Scientist: The target is the ribonuclease P protein component from Actinomycetota: MVRFTALNKKNDFFRLKKETNCFTEKGLRVYIEKNQEKVSRLGISISSKQTTAVERNKFKRRIKEAVRGLEDKESFDIYIIGSKKNLNLKILEIQKIISSHPKLIKK

The starting minibinder is: GEEEELKLLSLKEIKIALKAAAKALAKSKEKFFRKSVDFYVKDEDAVDEADKVIDKLAKKYPGVEFTATYWEDEDKPYYEIFVILFKEDEEDEE

Modelled complex:
Amino acid sequence: MVRFTALNKKNDFFRLKKETNCFTEKGLRVYIEKNQEKVSRLGISISSKQTTAVERNKFKRRIKEAVRGLEDKESFDIYIIGSKKNLNLKILEIQKIISSHPKLIKK
Amino acid sequence: GEEEELKLLSLKEIKIALKAAAKALAKSKEKFFRKSVDFYVKDEDAVDEADKVIDKLAKKYPGVEFTATYWEDEDKPYYEIFVILFKEDEEDEE
């Protein structure tokens, strides 16, 4: 059995959720930080306020597809906070927002 | 052990843990009091079931907001769910 993280993701969550990692577009808050692993990690946070499990599941899957569509040569920790206001974003819209994050722009 | 390790929870255990956290928060008179529950589940179906539990509890405790974070590694055989519970006192910025 292979274990890929010995760290509690709660600790990674606090580390990642710093203002310097944050980019917001269309109400979607995106935190990104380069990691030292060989794989990218994805966290998705959605409030229960005014949302349903079906809506959250669909949105979560759209985020997963958008992240899989990114062309990255480096490994990143990506944390995304969604809300009712952005549950209708489509995969390509989400991907463009994430790709606009300063940590993913090569400058 | 003394180190905190996340547990793989069954649906029954998920219901118990989240309900206990929600009940404790609903009884609290402290402003901005928060509870958290952090656990693993074995597959995406279990993630979906945890979401359904959250929906039921949010209806039962309408003053409690749940923010669930779902962690997935590309090569891990299980999923981590980290849930923060807090009372709704302010405009939603999170």
């Amino acid at each position: 059995m292979v274990r890929f993280t010995a760290l509690n993701k709660k600790n990674d969550f606090f580390r990642l959720k710093k203002e310097t990692n944050c980019f917001t577009e269309k109400g979607l808050r995106v935190y990104i930080e380069k990691n030292q692993e060989k794989v990218s990690r994805l966290g998705i946070s959605i409030s229960s306020k005014q949302t349903t499990a079906v809506e959250r599941n669909k949105f979560k899957r759209r985020i997963k597809e958008a992240v899989r569509g990114l062309e990255d040569k480096e490994s990143f920790d990506i944390y995304i906070i969604g809300s009712k206001k952005n549950l209708n974003l489509k995969i390509l819209e989400i991907q463009k927002i994430i790709s606009s994050h300063p940590k993913l722009i090569k400058k | 052990g003394e180190e905190e390790e996340l547990k793989l929870l069954s649906l029954k255990e998920i219901k118990i843990a989240l309900k206990a956290a929600a009940k404790a928060l609903a009884k609290s008179k402290e402003k901005f009091f928060r509870k958290s529950v952090d656990f693993y589940v074995k597959d995406e179906d279990a993630v979906d079931e945890a979401d359904k539990v959250i929906d039921k509890l949010a209806k039962k405790y309408p003053g409690v907001e749940f923010t669930a974070t779902y962690w997935e590694d590309e090569d891990k055989p299980y999923y981590e769910i980290f849930v923060i519970l807090f009372k709704e006192d302010e405009e939603d910025e999170e």

All structures and outcomes here are computed predictions, not measurements.

In the first trial, would the binder swaps D48S+D51Q help or hurt the interaction?

Colleague: Hurt, by prediction. In binder helix 2, D48 hydrogen-bonds to target N57 and forms a salt bridge with R61, while D51 pairs with target R56. The variant cannot be placed reliably, perhaps because two acids facing a basic surface go at once.

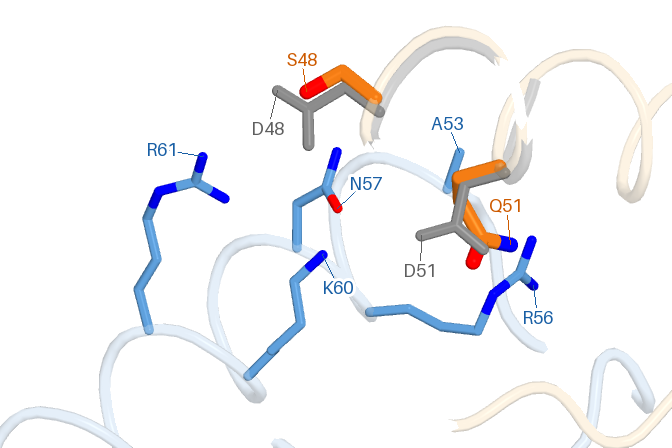
D48S+D51Q laid onto the earlier pose, with old side chains gray, new ones orange and target residues, including R56, N57 and R61, blue. Here and below, any dashes link polar atoms that lie close in one sampled model; the text follows the consensus of the predictions, so the two can differ.

Scientist: What consequence does Y79P have?

Colleague: Predicted binding hardly changes. Binder Y79, in strand 3, only grazes target K64. Proline makes no lasting contact, and binder W71 leaves target F13. The starting design remains our template, the best so far.

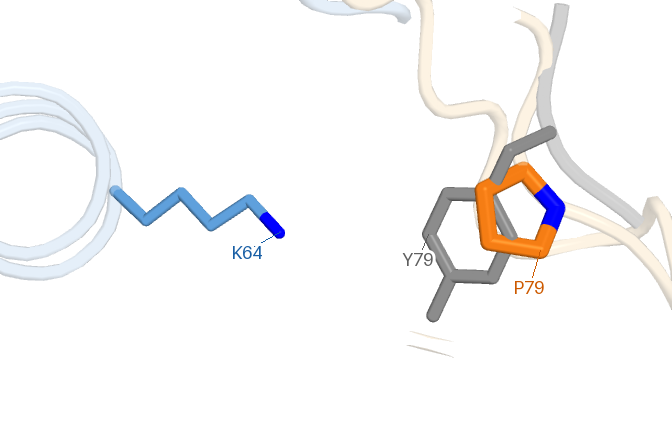
Binder Y79P near target K64.

Scientist: Does D38Q+D55Y gain or sacrifice binding strength?

Colleague: It sacrifices predicted strength. Binder D38 merely brushes target K10, but D55, in helix 2, pairs with target R56 and hydrogen-bonds to the A53 backbone. No dependable binding mode emerges. Losing D55 is the likelier cause, though the swaps are not separated.

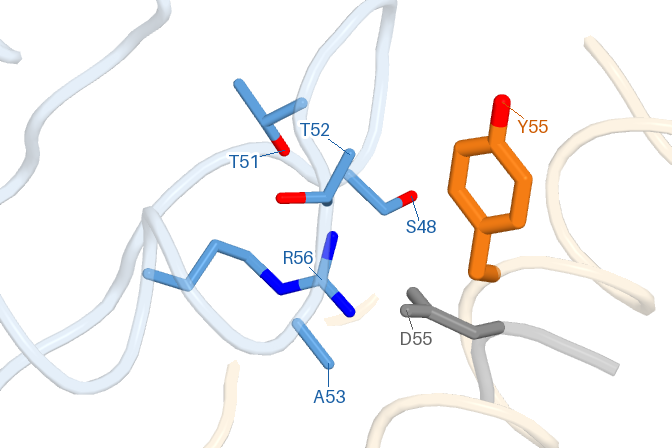
D55Y beside target T52, A53 and R56.

Scientist: Summarise the effect of I54R.

Colleague: Reduced binding is predicted. Binder I54, in helix 2, has only glancing contact with target S48 and R56, yet the variant has no reliable placement. Arginine may disturb the hydrophobic packing that positions this helix.

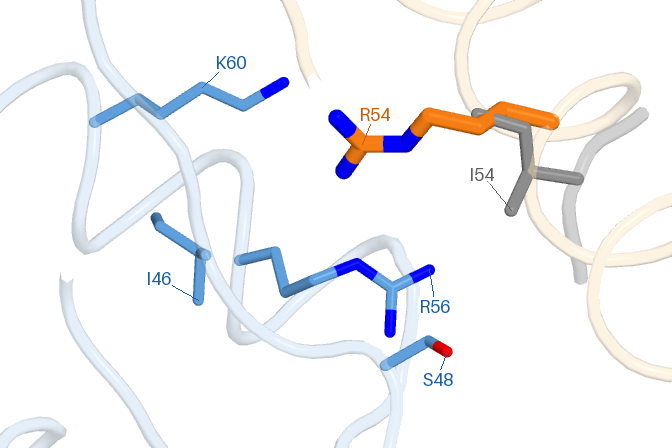
I54R near target I46, S48, R56 and K60.

Scientist: After W71F+D73G, does the binder hold on more or less avidly?

Colleague: More avidly, the prediction suggests, so this becomes the template. In binder strand 2, W71 lies against target K9, F13, L42, G43 and Y79, whereas phenylalanine settles against A6, L7 and F13. Glycine gives up the loop's salt bridge to target K9, and binder T69 gains contact with target F13. A smaller ring and a more flexible loop may fit better together.

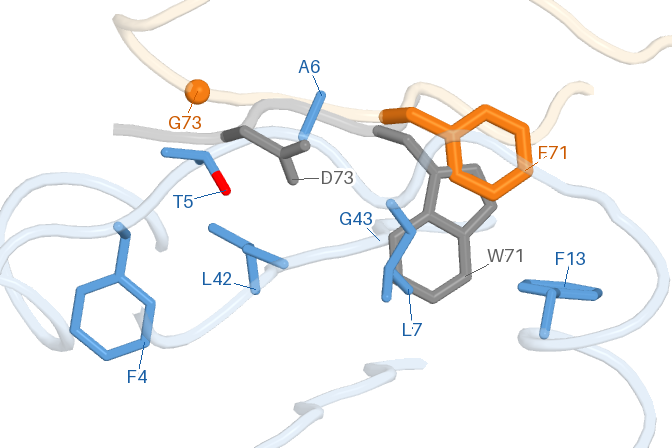
W71F+D73G among target A6, L7, F13 and L42.

Scientist: Would V47F+E65K help or hurt?

Colleague: Hurt, as modelled. F47, in binder helix 2, rests on target K60, which valine scarcely reaches. However, K65 loses the glutamate's hydrogen bond to target S47 and puts a positive charge near K49, which may outweigh the added packing.

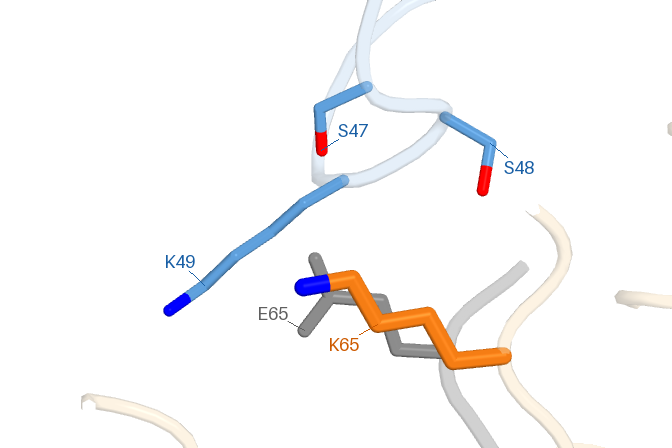
E65K beside target S47, S48 and K49.

Scientist: What does A58Q+E72Y do to binding?

Colleague: Predicted binding becomes stronger, and both swaps join the template. In helix 2, Q58 reaches further than alanine, hydrogen-bonding to target S48 and lying against K49. In strand 2, Y72 gives up a salt bridge to target K64 and a backbone bond to A6, but keeps the backbone bond to L42 and packs against L42, I44 and K64. The binder also shifts, and neither swap can take sole credit.

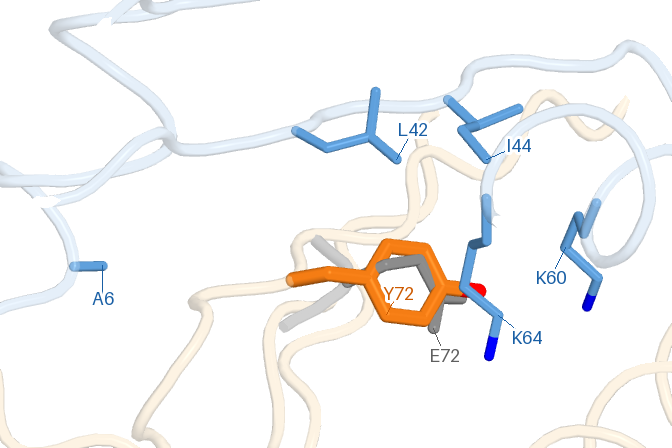
E72Y with target L42, I44 and K64.

Scientist: Does D55E+F71W gain or sacrifice strength?

Colleague: Computed strength drops. Binder E55 keeps the bond to the target A53 backbone but loses the salt bridge to R56. Binder W71 trades target F13 for L42, G43 and Y79. Either larger side chain could be the poorer fit.

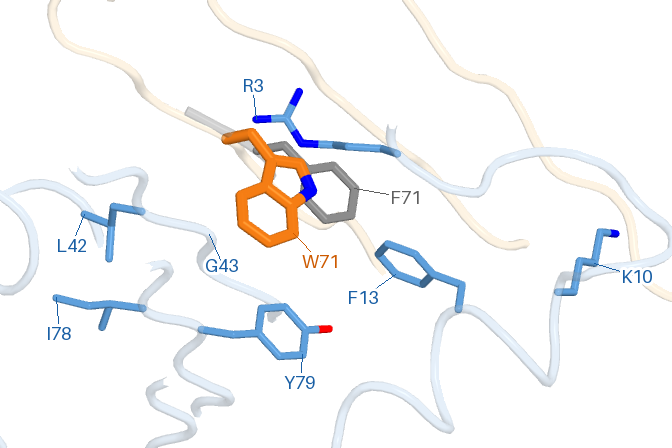
F71W among target F13, L42, G43 and Y79.

Scientist: How would you sum up D51S?

Colleague: Essentially unaltered binding in the prediction, so the template keeps D51. Serine loses salt bridges to target R56 and K60 but hydrogen-bonds to R56 and N57, which may compensate.

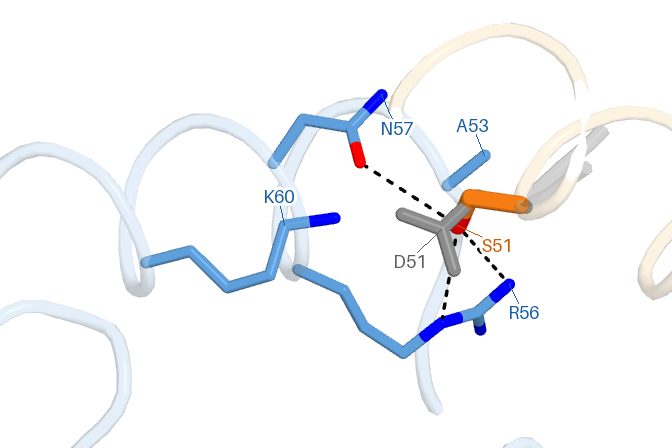
D51S near target R56, N57 and K60.

Scientist: After E44R+P62N, is binding tighter or looser?

Colleague: Looser, as computed. The binder loop keeps its backbone bond to target K49 with either residue at 62. In helix 2, however, E44's salt bridge to target K64 gives way to an arginine close to K64 and R68, where repulsion probably costs.

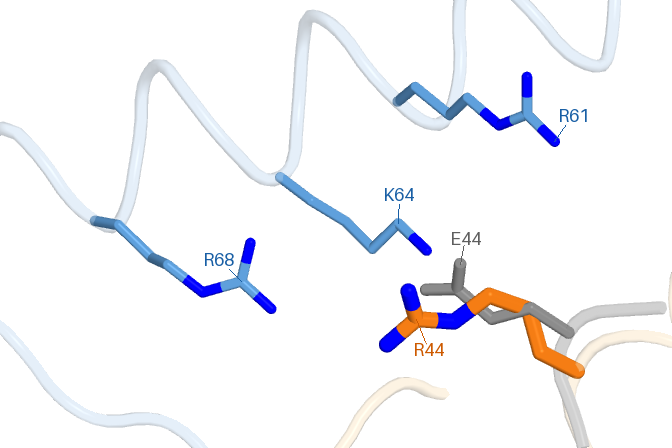
E44R with target R61, K64 and R68.

Scientist: Would E44Y+F71W help or hurt?

Colleague: It is predicted to hurt. Binder Y44 exchanges the salt bridge to target K64 for a hydrogen bond to N57, and tryptophan again leaves target F13 for L42 and G43. Binder T67 and T69 also lose packing on target S47 and S45, suggesting a less snug strand.

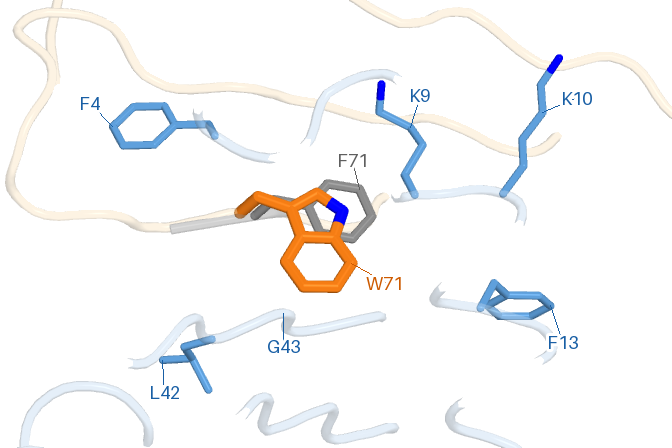
F71W near target F13, L42 and G43.

Scientist: What follows from F66V?

Colleague: Modelled binding becomes weaker. This strand 2 position keeps its backbone bonds to target S48, and only binder L6's contact with target A6 disappears. The contacts explain little, though the ring may support the binder's own fold.

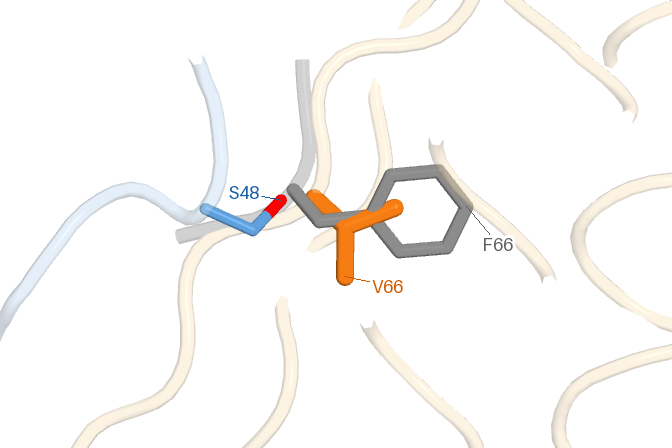
F66V beside target S48.

Scientist: Does L6V+G73A gain or sacrifice strength?

Colleague: Neither: predicted strength is roughly preserved, and the template stays. Valine loses leucine's contact with target A6, while alanine, like glycine, only skims target S40, now also brushing R41. These loop contacts seem peripheral.

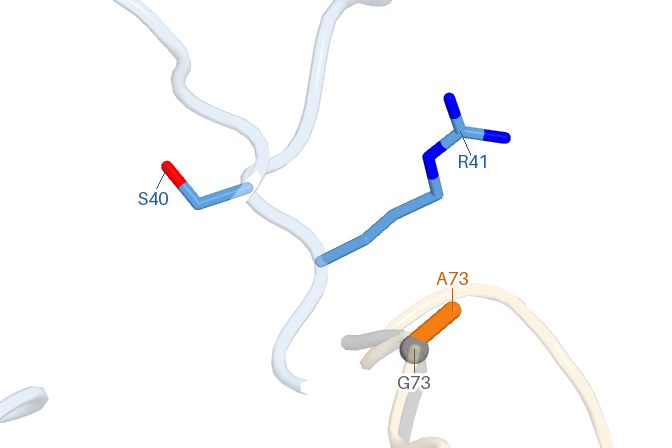
G73A near target S40 and R41.

Scientist: Summarise the effect of D75Y+K76R.

Colleague: Reduced binding is expected. Binder loop position 75 hardly reaches target V39 either way. K76 lies against target K9 despite their like charges, whereas arginine only grazes target F4. Losing that packing, or an acid near a basic protein, might matter.

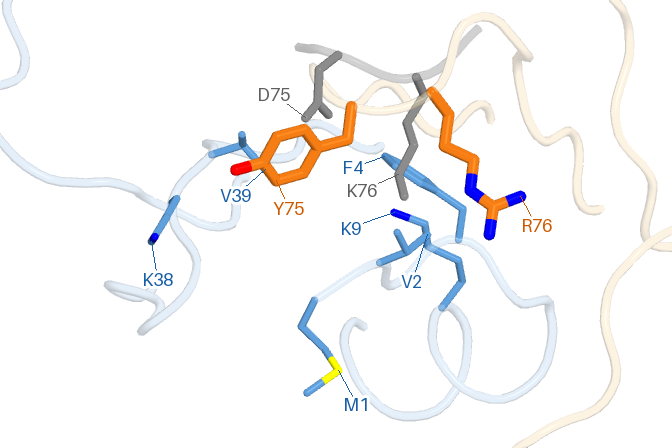
D75Y+K76R with target F4, K9 and V39.

Scientist: After D48E+F82M, is binding more or less avid?

Colleague: Less avid, by prediction. Binder E48 loses aspartate's hydrogen bond to target N57 and salt bridge to R61. In strand 3, M82 keeps contact with target K10 and adds F13. The binder shifts and gains contacts with target F4, A6 and L7, apparently without making up the loss.

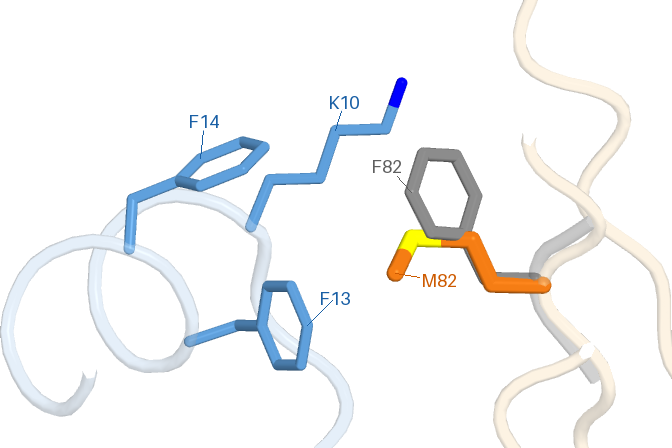
F82M beside target K10, F13 and F14.

Scientist: Would Y70F help or hurt?

Colleague: Help, as modelled, and it enters the template. Both rings, in binder strand 2, rest on target K60, with the backbone bonded to I44. Binder Q58 loses its hydrogen bond to target S48, so the contacts don't explain the gain. Perhaps the hydroxyl is costly to bury.

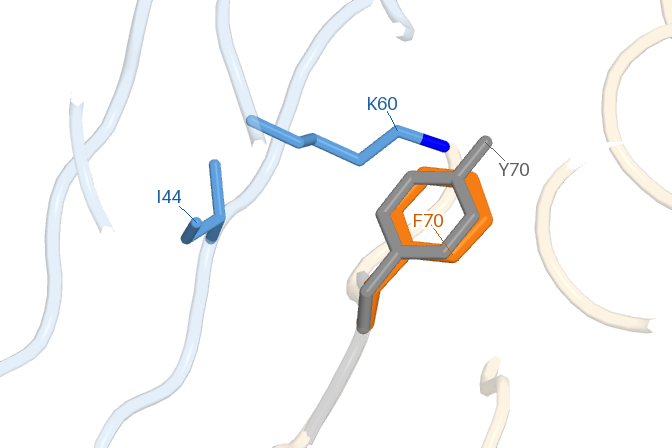
Y70F with target I44 and K60.

Scientist: What consequence does D51E+E80Q have?

Colleague: Predicted binding weakens. Binder E51 keeps the salt bridges to target R56 and K60 and adds packing on A53 and N57. In strand 3, Q80 loses glutamate's packing and hydrogen bond to the target K9 backbone. That loss is a plausible cause, but it is not isolated.

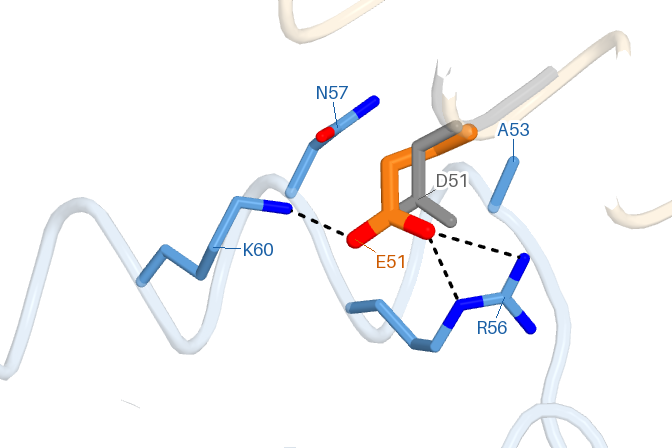
D51E among target A53, R56, N57 and K60.

Scientist: Does E44D+K56D gain or sacrifice strength?

Colleague: It sacrifices computed strength. Binder D44 still pairs with target K64, and binder position 56 has no lasting target contact either way, so the contacts offer no explanation. Two aspartates may destabilise helix 2.

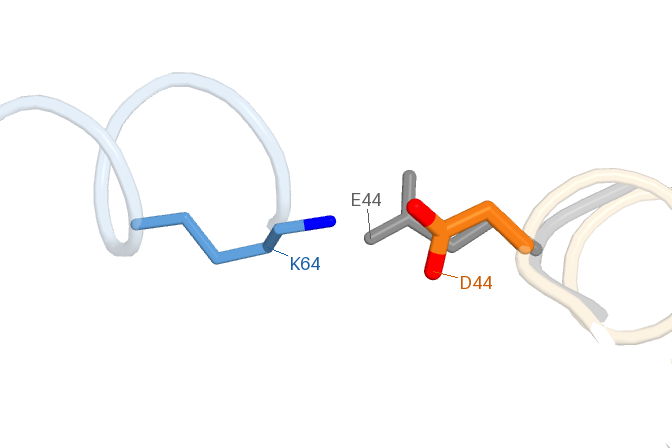
E44D beside target K64.

Scientist: Which design comes out best overall?

Colleague: The template carrying A58Q+Y70F+W71F+E72Y+D73G, whose predicted interface is confident and far better than the starting one: GEEEELKLLSLKEIKIALKAAAKALAKSKEKFFRKSVDFYVKDEDAVDEADKVIDKLQKKYPGVEFTATFFYGEDKPYYEIFVILFKEDEEDEE

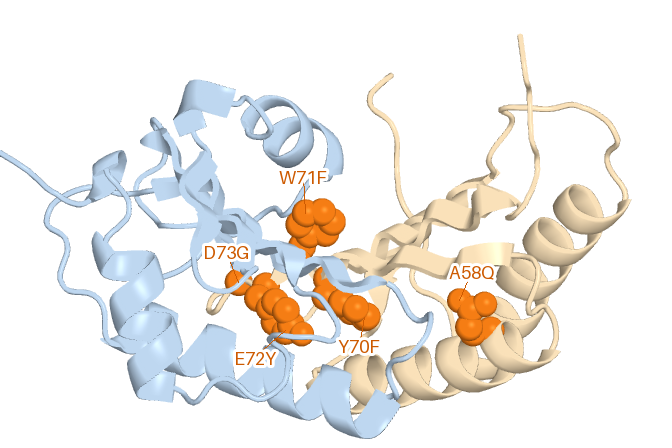
The final complex, with the target pale blue, the binder pale orange and side chains that differ from the start as orange spheres.

Scientist: What does this target want from a binder?

Colleague: The predictions favor a strand whose backbone at 66, 68, 70 and 72 pairs with target S48, I46, I44 and L42. Single swaps support phenylalanine over valine at 66 and over tyrosine at 70. Binder F71 against target F13 is favored together with G73, as is Y72 against target L42 and I44 together with Q58.

They also favor an acidic helix face, with binder E44 near target K64, D48 near target N57, and D51 and D55 near target R56, although serine serves about as well at 51. Binder E65 and E80 seem worth keeping for their hydrogen bonds. The changes to avoid are arginine at 54 and, judging only from paired swaps, tryptophan at 71, longer side chains at 48 and 55, and positive charges at 44 or 65, where the target presents its own lysines.